How a minibinder meets a helical face of a Pseudomonas immunity protein

The target is an Immunity protein 30 domain-containing protein from Pseudomonas, and the site considered here is a surface built mostly from helices. It poses a mixed chemical problem. Nonpolar side chains, including a tryptophan, methionines and several small alanines, offer a greasy surface, but glutamines run through it and acidic residues sit around it. A binder has to cover the nonpolar part closely without stranding the polar groups or crowding the negative charges. Every structure described here is a computed model, and every verdict on binding rests on a predicted interface score, not on an experiment.

Target sequence: MDQAIFEQWKIQLELLDRYENQADCQMFLAMVEAVTHCLSDDVIDVLLGTFGNAHDHGVQESVMRVLDQAPPQRYAARLAAGFEALMEASSEREWPLILLGRLFNSNDDSGAAALLEQVAKGDVLHAFLRSDGFLEEYPQAEVLLPRYGL

The starting binder is a minibinder of 93 residues.

Starting binder sequence: SLLRLFGKLLNFFLFFDSEEEADKYAEEMKKLEIKVEKLGDNIVRFIIDDEEKKEEFIRRFSPKILELMKKLAKNSKDEFVKSLYKAIIKILE

Folding the sequences together gives this model.
Amino acid sequence: MDQAIFEQWKIQLELLDRYENQADCQMFLAMVEAVTHCLSDDVIDVLLGTFGNAHDHGVQESVMRVLDQAPPQRYAARLAAGFEALMEASSEREWPLILLGRLFNSNDDSGAAALLEQVAKGDVLHAFLRSDGFLEEYPQAEVLLPRYGL
Amino acid sequence: SLLRLFGKLLNFFLFFDSEEEADKYAEEMKKLEIKVEKLGDNIVRFIIDDEEKKEEFIRRFSPKILELMKKLAKNSKDEFVKSLYKAIIKILE
């Protein structure tokens, strides 16, 4: 995606009132779908930044479906880099758990491995991965975390 | 509803496949005394000050702009531009 197009896409996406205005919701969904084949680091960061405390009427499900088209290694890197901000922005929602689940729900460990390679020992993400809530949902992490020194 | 959605796209930004198409379109708007600006090579931003002017602009130009969107959705070399207009046309139809 051209840099000028990316910047205008981001500005316009952030101006839309997707939860309170139906026309804005339709435009939001169209603009999110439009980047399905343009999932650069910057685009992924913008999409992850759309998750917060507001009631979403299923809109964020569409954002997650687009994020699923990203290479798992790229998605994992951007999720890890922005994880503390995600925790702060969505303190009243389970978005951190759900977005990590996109990597831990696979039939193999490749998605989880992509994330665990990005984890800094002792940071917010590391603490979250060791939490009782996370391990209850994704118990395979009890086996995987020690393999990465986590 | 459809006019309002169409007006949202036109009132803020219209993405073009090339600088030549964006320049041509911007010149046509200037001849019609519609205030526009270029953002980078491929984007035309409309500046329409009030709702009556928006409604008149949409009424006059929506068939031509829908034709442009269909052309870009079919023929654009930019995946974002193609995908954007495909999604918008689906909503408008």

Two parts of this binder do most of the work. Its third helix lays Phe80, Ser83, Leu84, Ala87, Ile88 and Ile91 along the target. Phe80 has the widest reach, touching the target's Met1, Ile5, Trp9, Ala34 and Val35. The strands supply Phe12, Phe13, Phe15, Leu39 and Ile43, which lie over the target's Ala4, Ile5, Gln8 and Gln12. In a loop near the binder's N-terminus, Leu5 rests against the target's Met27, and Lys8 forms a salt bridge with the target's Asp24. This design is the first current lead.

The first variant carries Phe80→Trp + Ile88→Val, both on the binder's third helix. Predicted affinity falls sharply, and the lead stays as it was. In the lead, Phe80 fills the broad nonpolar patch around the target's Trp9, while Ile88 sits on the target's Met27. The model does not place the variant reliably, so its new contacts cannot be read. Tryptophan is larger than phenylalanine and may not fit the space Phe80 occupies, though the smaller valine could also contribute to the loss.

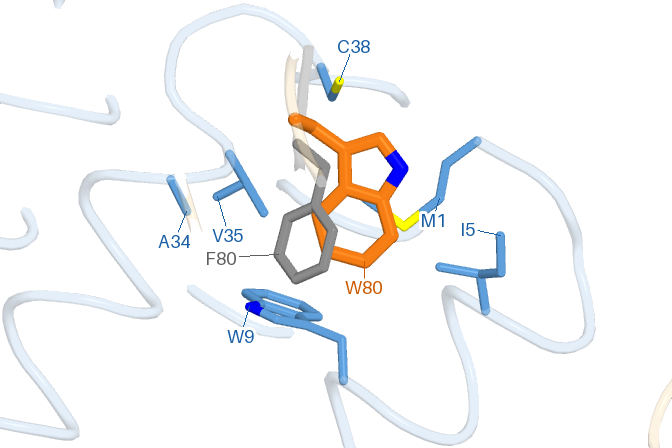
Close-up of Phe80→Trp, with the old side chain gray, the new one orange and the target's Met1, Ile5, Trp9, Ala34, Val35 and Cys38 blue. Each close-up shows one of several predicted models, with close polar atoms joined by dashes; only those that persist from model to model count as bonds in the text.

The next variant combines Leu39→His, on the second strand, with Phe80→Leu. It underperforms the lead in silico, and neither mutation is kept. Leu39 lies against the target's Gln8, and His39 has no lasting contact with the target. Leu80 still reaches all five target residues that Phe80 touched, but nearby Leu84 loses the target's Ala34, while Val81 picks up Ile5. Leucine has no aromatic ring and probably fills the patch less fully, but the loss at position 39 is an equally plausible cause.

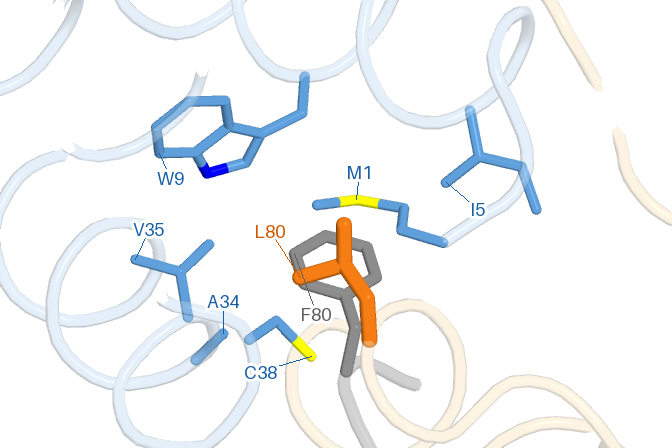
Close-up of Phe80→Leu, with the target's Met1, Ile5, Trp9, Ala34, Val35 and Cys38.

Ala87→Asp + Ile91→Gln places two more polar side chains on the third helix. The predicted effect is strongly negative, and the lead is unchanged. Ala87 had been resting on the target's Ala30, and Ile91 on its Gln26. No dependable arrangement emerges for the variant. A charged aspartate is likely a poor partner for a nonpolar alanine, although the pair of mutations does not show how much each one costs.

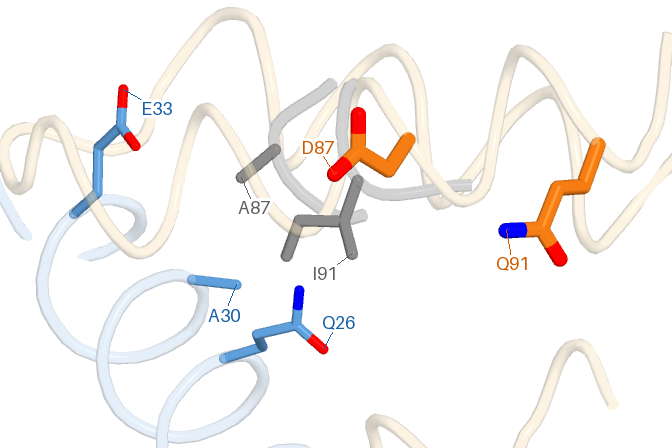
Close-up of Ala87→Asp + Ile91→Gln, with the variant laid onto the earlier design's pose and the target's Gln26, Ala30 and Glu33 drawn.

Phe13→Tyr + Leu84→Ile alters one strand residue and one helix residue, both by small steps. Even so, the variant is predicted to weaken binding, and the lead remains in place. Phe13 covers the target's Gln8, and Leu84 sits between the target's Met31 and Ala34. The modelled position of the variant is too uncertain to show what replaces those contacts. Tyrosine adds a polar hydroxyl to the ring and isoleucine changes the shape of a side chain of equal size, so either could disturb a close fit.

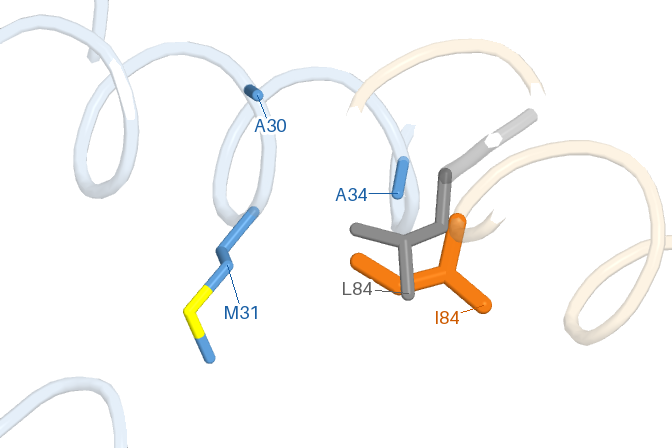
Close-up of Leu84→Ile, with the target's Ala30, Met31 and Ala34.

Leu5→Gly + Ser83→Met removes a side chain from the N-terminal loop and enlarges one on the third helix. Predicted affinity falls, and the lead is retained. Leu5 had covered the target's Met27, and Ser83 had sat against Ala34. The variant's pose is not trustworthy enough to describe. Glycine has no side chain with which to cover Met27, which probably hurts, but the much longer methionine at 83 may share the blame.

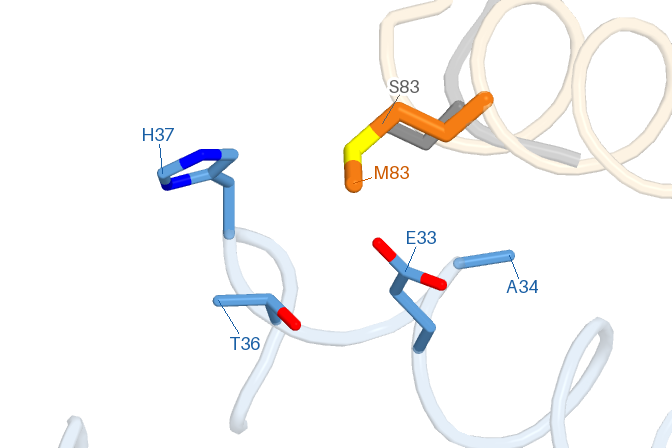
Close-up of Ser83→Met, with the target's Glu33, Ala34, Thr36 and His37.

In Ile43→Val + Leu84→Ala, both side chains become smaller, one on the third strand and one on the third helix. The variant is predicted to weaken binding greatly, so the lead does not change. Ile43 touches the target's Ala4 and Ile5, and Leu84 covers Met31 and Ala34. The model gives no firm position for the shortened side chains. The simplest inference is that less nonpolar surface is buried, with the split between the two sites unknown.

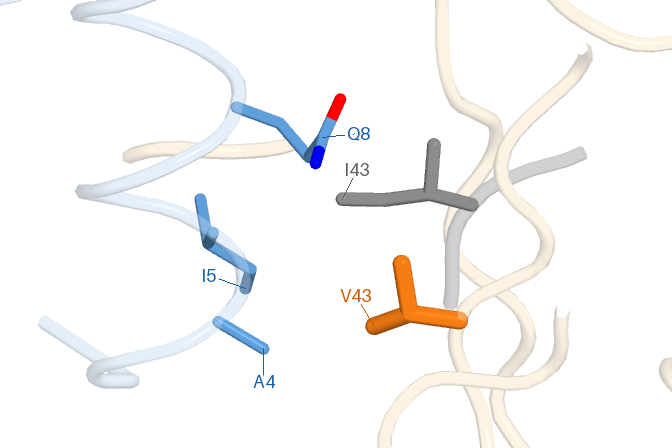
Close-up of Ile43→Val, with the target's Ala4, Ile5 and Gln8.

Lys8→Tyr + Phe12→Val changes the N-terminal loop and the first strand. Predicted affinity is essentially unchanged, and the lead is kept. Lys8 had paired its positive charge with the target's Asp24, whereas Tyr8 holds no stable contact. Phe12 had covered the target's Gln12, which Val12 only grazes. Losing a salt bridge and most of an aromatic contact might be expected to cost something, and the contacts do not explain why the prediction barely moves.

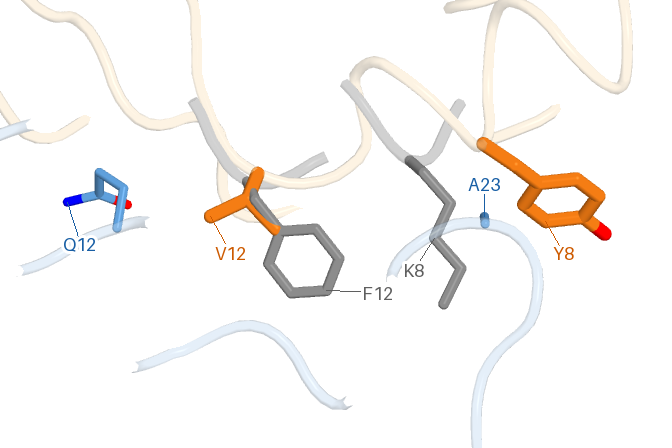
Close-up of Lys8→Tyr + Phe12→Val, with the old binder laid onto the new pose and the target's Gln12 and Ala23 drawn.

Leu3→Tyr + Ala87→Ile pairs a loop mutation with one on the third helix. This variant outperforms the lead in silico, and both mutations are carried forward. Position 3 has no steady contact with the target before or after. Ala87 touched only the target's Ala30, while Ile87 spans Ala30, Glu33 and Ala34. Leu84 also gains Ala30, and Asp78 now meets Ile5. There are losses too: Lys8 gives up Asp24 and its salt bridge, and Ile91 leaves Gln26. The larger nonpolar side chain at 87 probably helps by covering more of the alanine surface, although Tyr3 cannot be ruled out as a contributor.

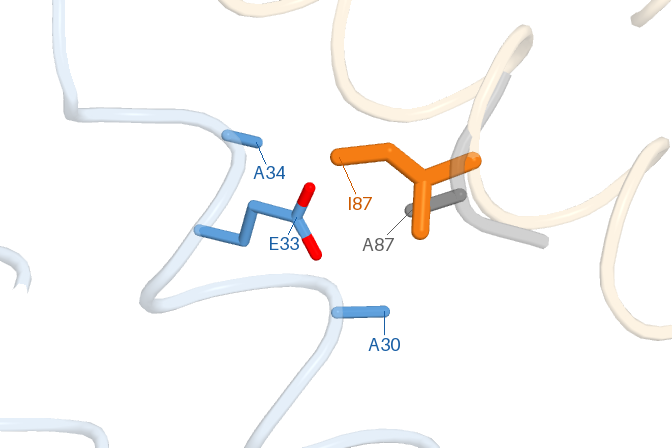
Close-up of Ala87→Ile, with the target's Ala30, Glu33 and Ala34.

Against this new lead, Arg45→Phe + Asp78→Leu swaps two charged residues for nonpolar ones. Predicted affinity drops steeply, and the lead stands. Arg45, on the third strand, had no steady target contact, and Phe45 only brushes the target's Gln12. Asp78, in the loop before the third helix, had rested on the target's Ile5, which Leu78 touches only lightly. These modest shifts do not account for so large a fall.

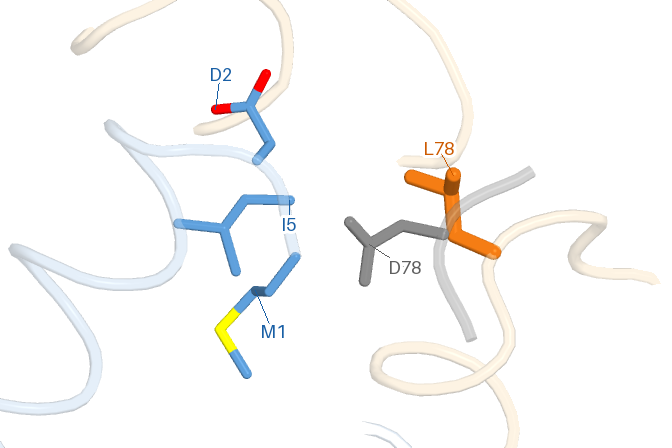
Close-up of Asp78→Leu, with the target's Met1, Asp2 and Ile5.

Arg45→Asn + Phe80→Asn introduces two asparagines, one on the third strand and one on the third helix. The predicted effect is again strongly negative, and neither is adopted. Arg45 still has no steady contact in the lead, but Phe80 covers the target's Met1, Ile5, Trp9, Ala34 and Val35. The variant is not placed with confidence. A small polar amide is likely a poor substitute for an aromatic ring on this nonpolar patch, although the change at 45 was made at the same time.

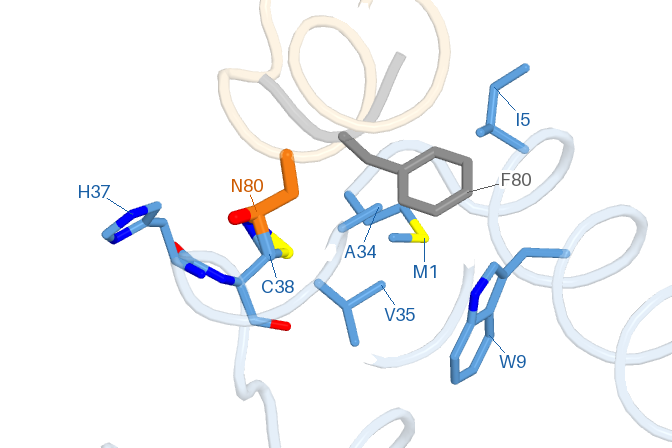
Close-up of Phe80→Asn, with the target's Met1, Ile5, Trp9, Ala34, Val35, His37 and Cys38.

Gly40→Pro is a single mutation on the second strand. It is predicted to strengthen binding, and it joins the lead. Gly40 had no steady target contact, and Pro40 makes only a slight one with the target's Ala4. More changes appear elsewhere: Asn11 now packs against the target's Leu15 and Phe12 against its Gln12, while Asp41 comes close to Asp2, a pairing of like charges that is unlikely to help. Proline is more rigid than glycine, so it may steady the binder's own backbone, an effect the contacts alone cannot confirm.

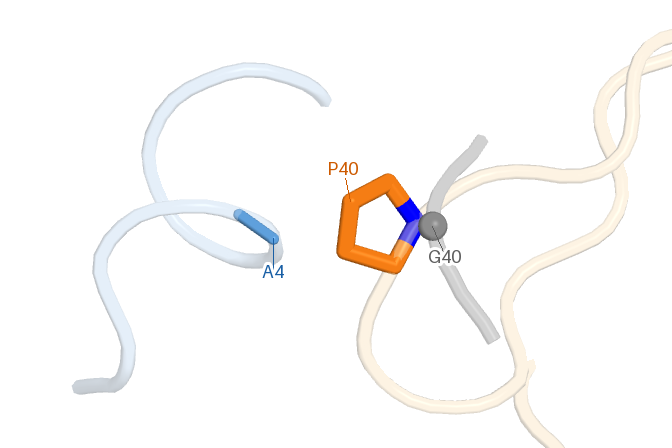
Close-up of Gly40→Pro, with the target's Ala4.

Arg4→Leu + Phe12→Val returns to the N-terminal loop and the first strand. The variant falls far short of the lead in silico and is set aside. Arg4 only skims the target's Ala23 and Gln26, whereas Phe12 lies over Gln12 and Met27. The model cannot settle the variant's position. Phe12→Val made little difference alongside Lys8→Tyr in the original design, so the harm here may come from losing Arg4, from the altered background or from the combination.

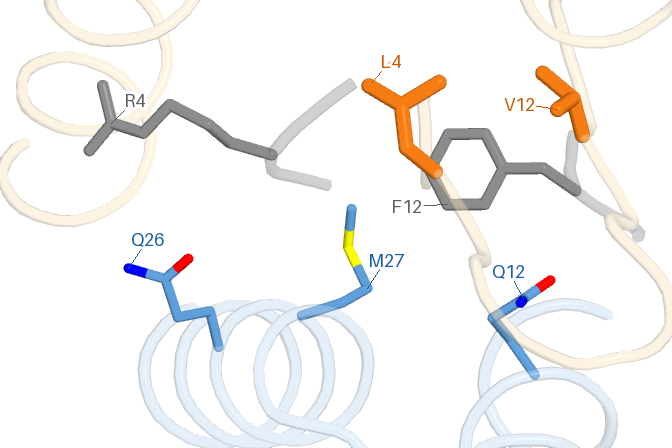
Close-up of Arg4→Leu + Phe12→Val, with the variant laid onto the earlier design's pose and the target's Gln12, Gln26 and Met27 drawn.

Arg4→Phe + Phe15→Val puts an aromatic residue into the N-terminal loop and removes one from the first strand. Predicted affinity rises, and both mutations enter the lead. Phe4 makes only a passing contact with the target's Ala23, and Val15 keeps the contact with Ile5 that Phe15 had. Nearby, Phe13 gains the target's Trp9 and Ile91 recovers Gln26, though Asp78 now sits near the like-charged Asp2. The added contact between two aromatic residues, Phe13 and Trp9, may be part of the gain, but the two mutations are not separated.

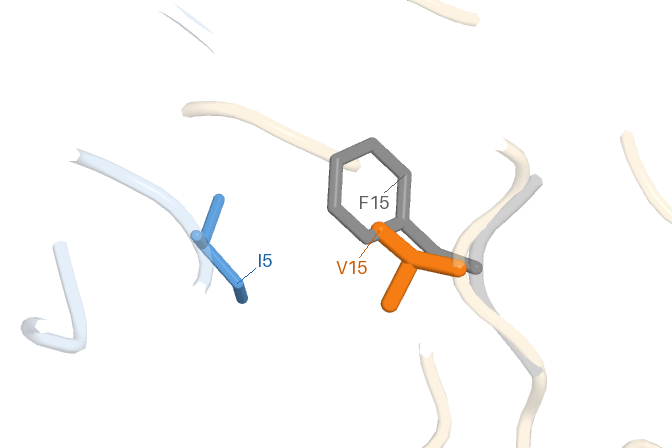
Close-up of Phe15→Val, with the target's Ile5.

Gly7→Leu + Ile43→Phe enlarges two side chains, one in the N-terminal loop and one on the third strand. The variant is predicted to bind much more weakly, and the lead holds. Phe43 keeps all the target residues that Ile43 touched, namely Ala4, Ile5 and Gln8. Leu7 loses Gly7's light contacts with Asn21, Ala23 and Asp24. Around them, Asn11 loses its backbone hydrogen bond to Gln12 and its contact with Leu15, and Leu39 leaves Gln8, while Leu5 gains Gln26. The added bulk may push neighboring parts of the binder out of place, at one site or both.

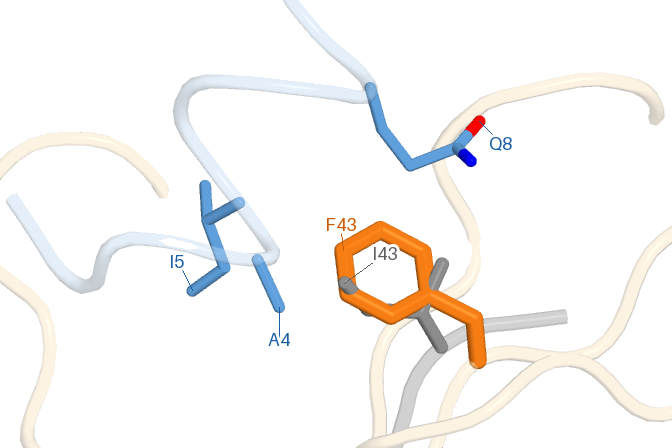
Close-up of Ile43→Phe, with the target's Ala4, Ile5 and Gln8.

Phe13→Met tests the first strand on its own. The predicted effect is strongly negative, and Phe13 stays. In the lead, this residue lies against the target's Gln8, Trp9, Gln12 and Met31. The methionine variant has no reliable pose. Because nothing else changes, the loss belongs to this substitution. Methionine is nonpolar but has no ring, which suggests that greasiness alone is not enough here.

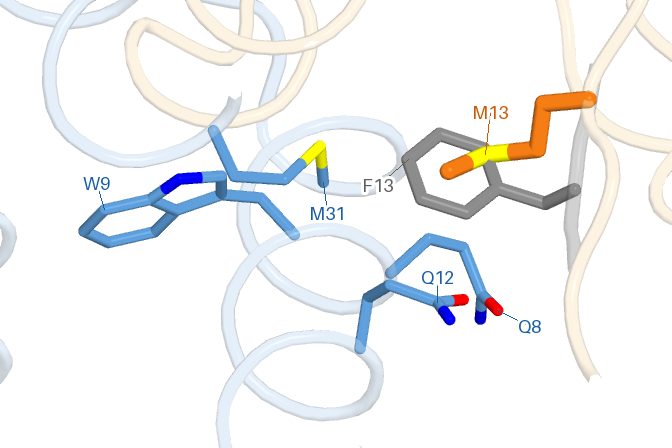
Close-up of Phe13→Met, with the variant laid onto the earlier design's pose and the target's Gln8, Trp9, Gln12 and Met31 drawn.

Phe13→Asn changes the same residue, again alone. Predicted affinity collapses here too, and the lead is untouched. The same four target contacts are at stake, and once more the model offers no dependable replacement for them. Asparagine is smaller and polar, so it probably covers Trp9 and Met31 poorly, even with two glutamines close by.

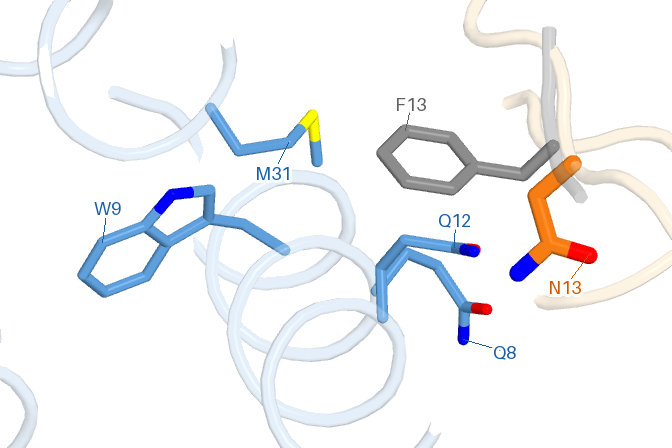
Close-up of Phe13→Asn, with the variant laid onto the earlier design's pose and the target's Gln8, Trp9, Gln12 and Met31 drawn.

Ile43→Phe + Leu68→Glu brings Phe43 back with a different partner, this one on the second helix. The variant is far inferior to the lead by prediction, and nothing is carried forward. Ile43 touches the target's Ala4, Ile5 and Gln8, while Leu68 has no steady contact with the target. The pose is uncertain this time. The larger ring at 43 may again fit badly, but a new negative charge at 68 could separately upset the binder itself.

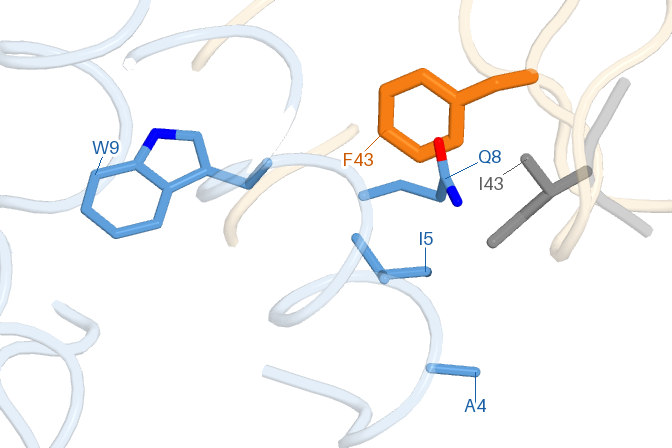
Close-up of Ile43→Phe, with the target's Ala4, Ile5, Gln8 and Trp9.

Glu79→Met replaces an acidic residue on the third helix with a nonpolar one. The prediction hardly moves, and Glu79 is retained. Glu79 rests on the target's Cys38, while Met79 spreads lighter contacts over Ala34, His37 and Cys38. Broader but weaker contact may roughly balance what is lost, which suggests that this edge position is tolerant.

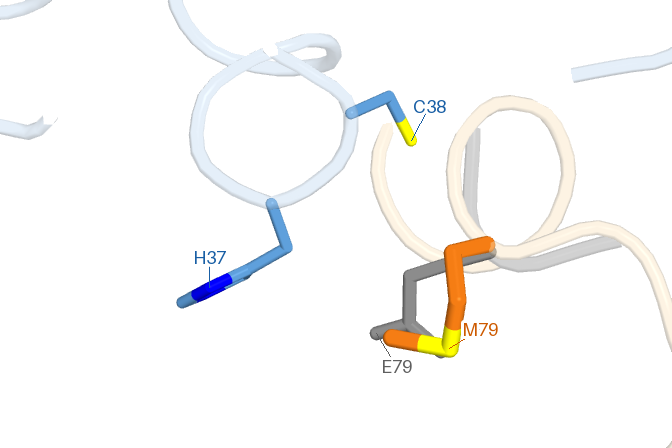
Close-up of Glu79→Met, with the target's His37 and Cys38.

The best design is therefore the lead that carries Leu3→Tyr, Arg4→Phe, Phe15→Val, Gly40→Pro and Ala87→Ile. Its predicted binding is far stronger than that of the starting binder, and its interface is modelled with confidence. Besides the contacts already described, the side chain of Arg45 now hydrogen-bonds to Gln8 and Gln12 and to the backbone of Gln8.

Final binder sequence: SLYFLFGKLLNFFLVFDSEEEADKYAEEMKKLEIKVEKLPDNIVRFIIDDEEKKEEFIRRFSPKILELMKKLAKNSKDEFVKSLYKIIIKILE

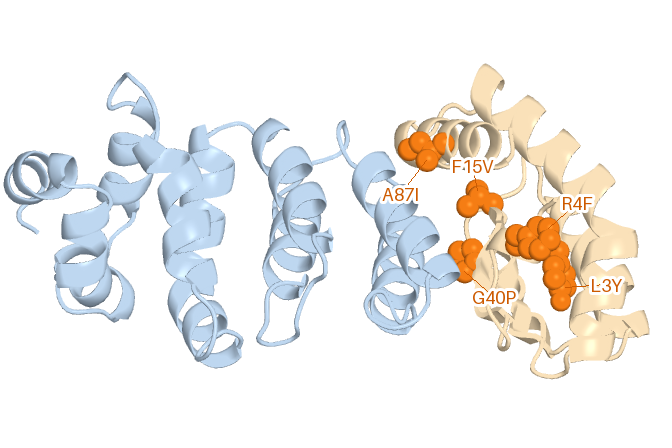
The whole final complex, with the target pale blue, the binder pale orange and the side chains that differ from the start shown as orange spheres.

What this target wants from a binder, so far as the predictions go, is a closely fitted nonpolar surface with an aromatic residue at its center. The clearest lesson is at position 13, where phenylalanine is favored next to the target's Trp9 and Met31. Methionine and asparagine each fail there alone, and tyrosine is part of a weaker pair. Position 80 also appears to want phenylalanine against Met1, Ile5, Trp9, Ala34 and Val35: tryptophan, leucine and asparagine all appear in losing variants, though always with a second mutation.

Along the third helix, the predictions favor medium-sized nonpolar side chains facing the target's alanines. Isoleucine at 87 belongs to a winning pair and aspartate to a losing one. Leucine is the safer choice at 84, since isoleucine and alanine both occur in weaker variants. On the third strand, isoleucine at 43 looks well sized for Ala4, Ile5 and Gln8, because the smaller valine and the larger phenylalanine both accompany large losses. Leu5 is worth keeping over Met27, with the caution that its removal was never tried alone.

Other positions allow more freedom or leave more doubt. Valine at 15 is compatible with a strong design, position 79 accepts glutamate or methionine about equally, and valine at 12 is tolerated in one setting but not in another. Arg45 is best kept for its polar contacts with the two glutamines, since both of its replacements sit in much weaker pairs. Proline at 40, tested alone, is favored although it barely meets the target. The predictions advise against placing polar or charged groups on the alanine and tryptophan surface, trimming the central nonpolar side chains, or adding bulk where the fit is already close. Negative charge near the target's Asp2 also deserves caution, although the best design tolerates it and replacing Asp78 with leucine, alongside a change at Arg45, did not help.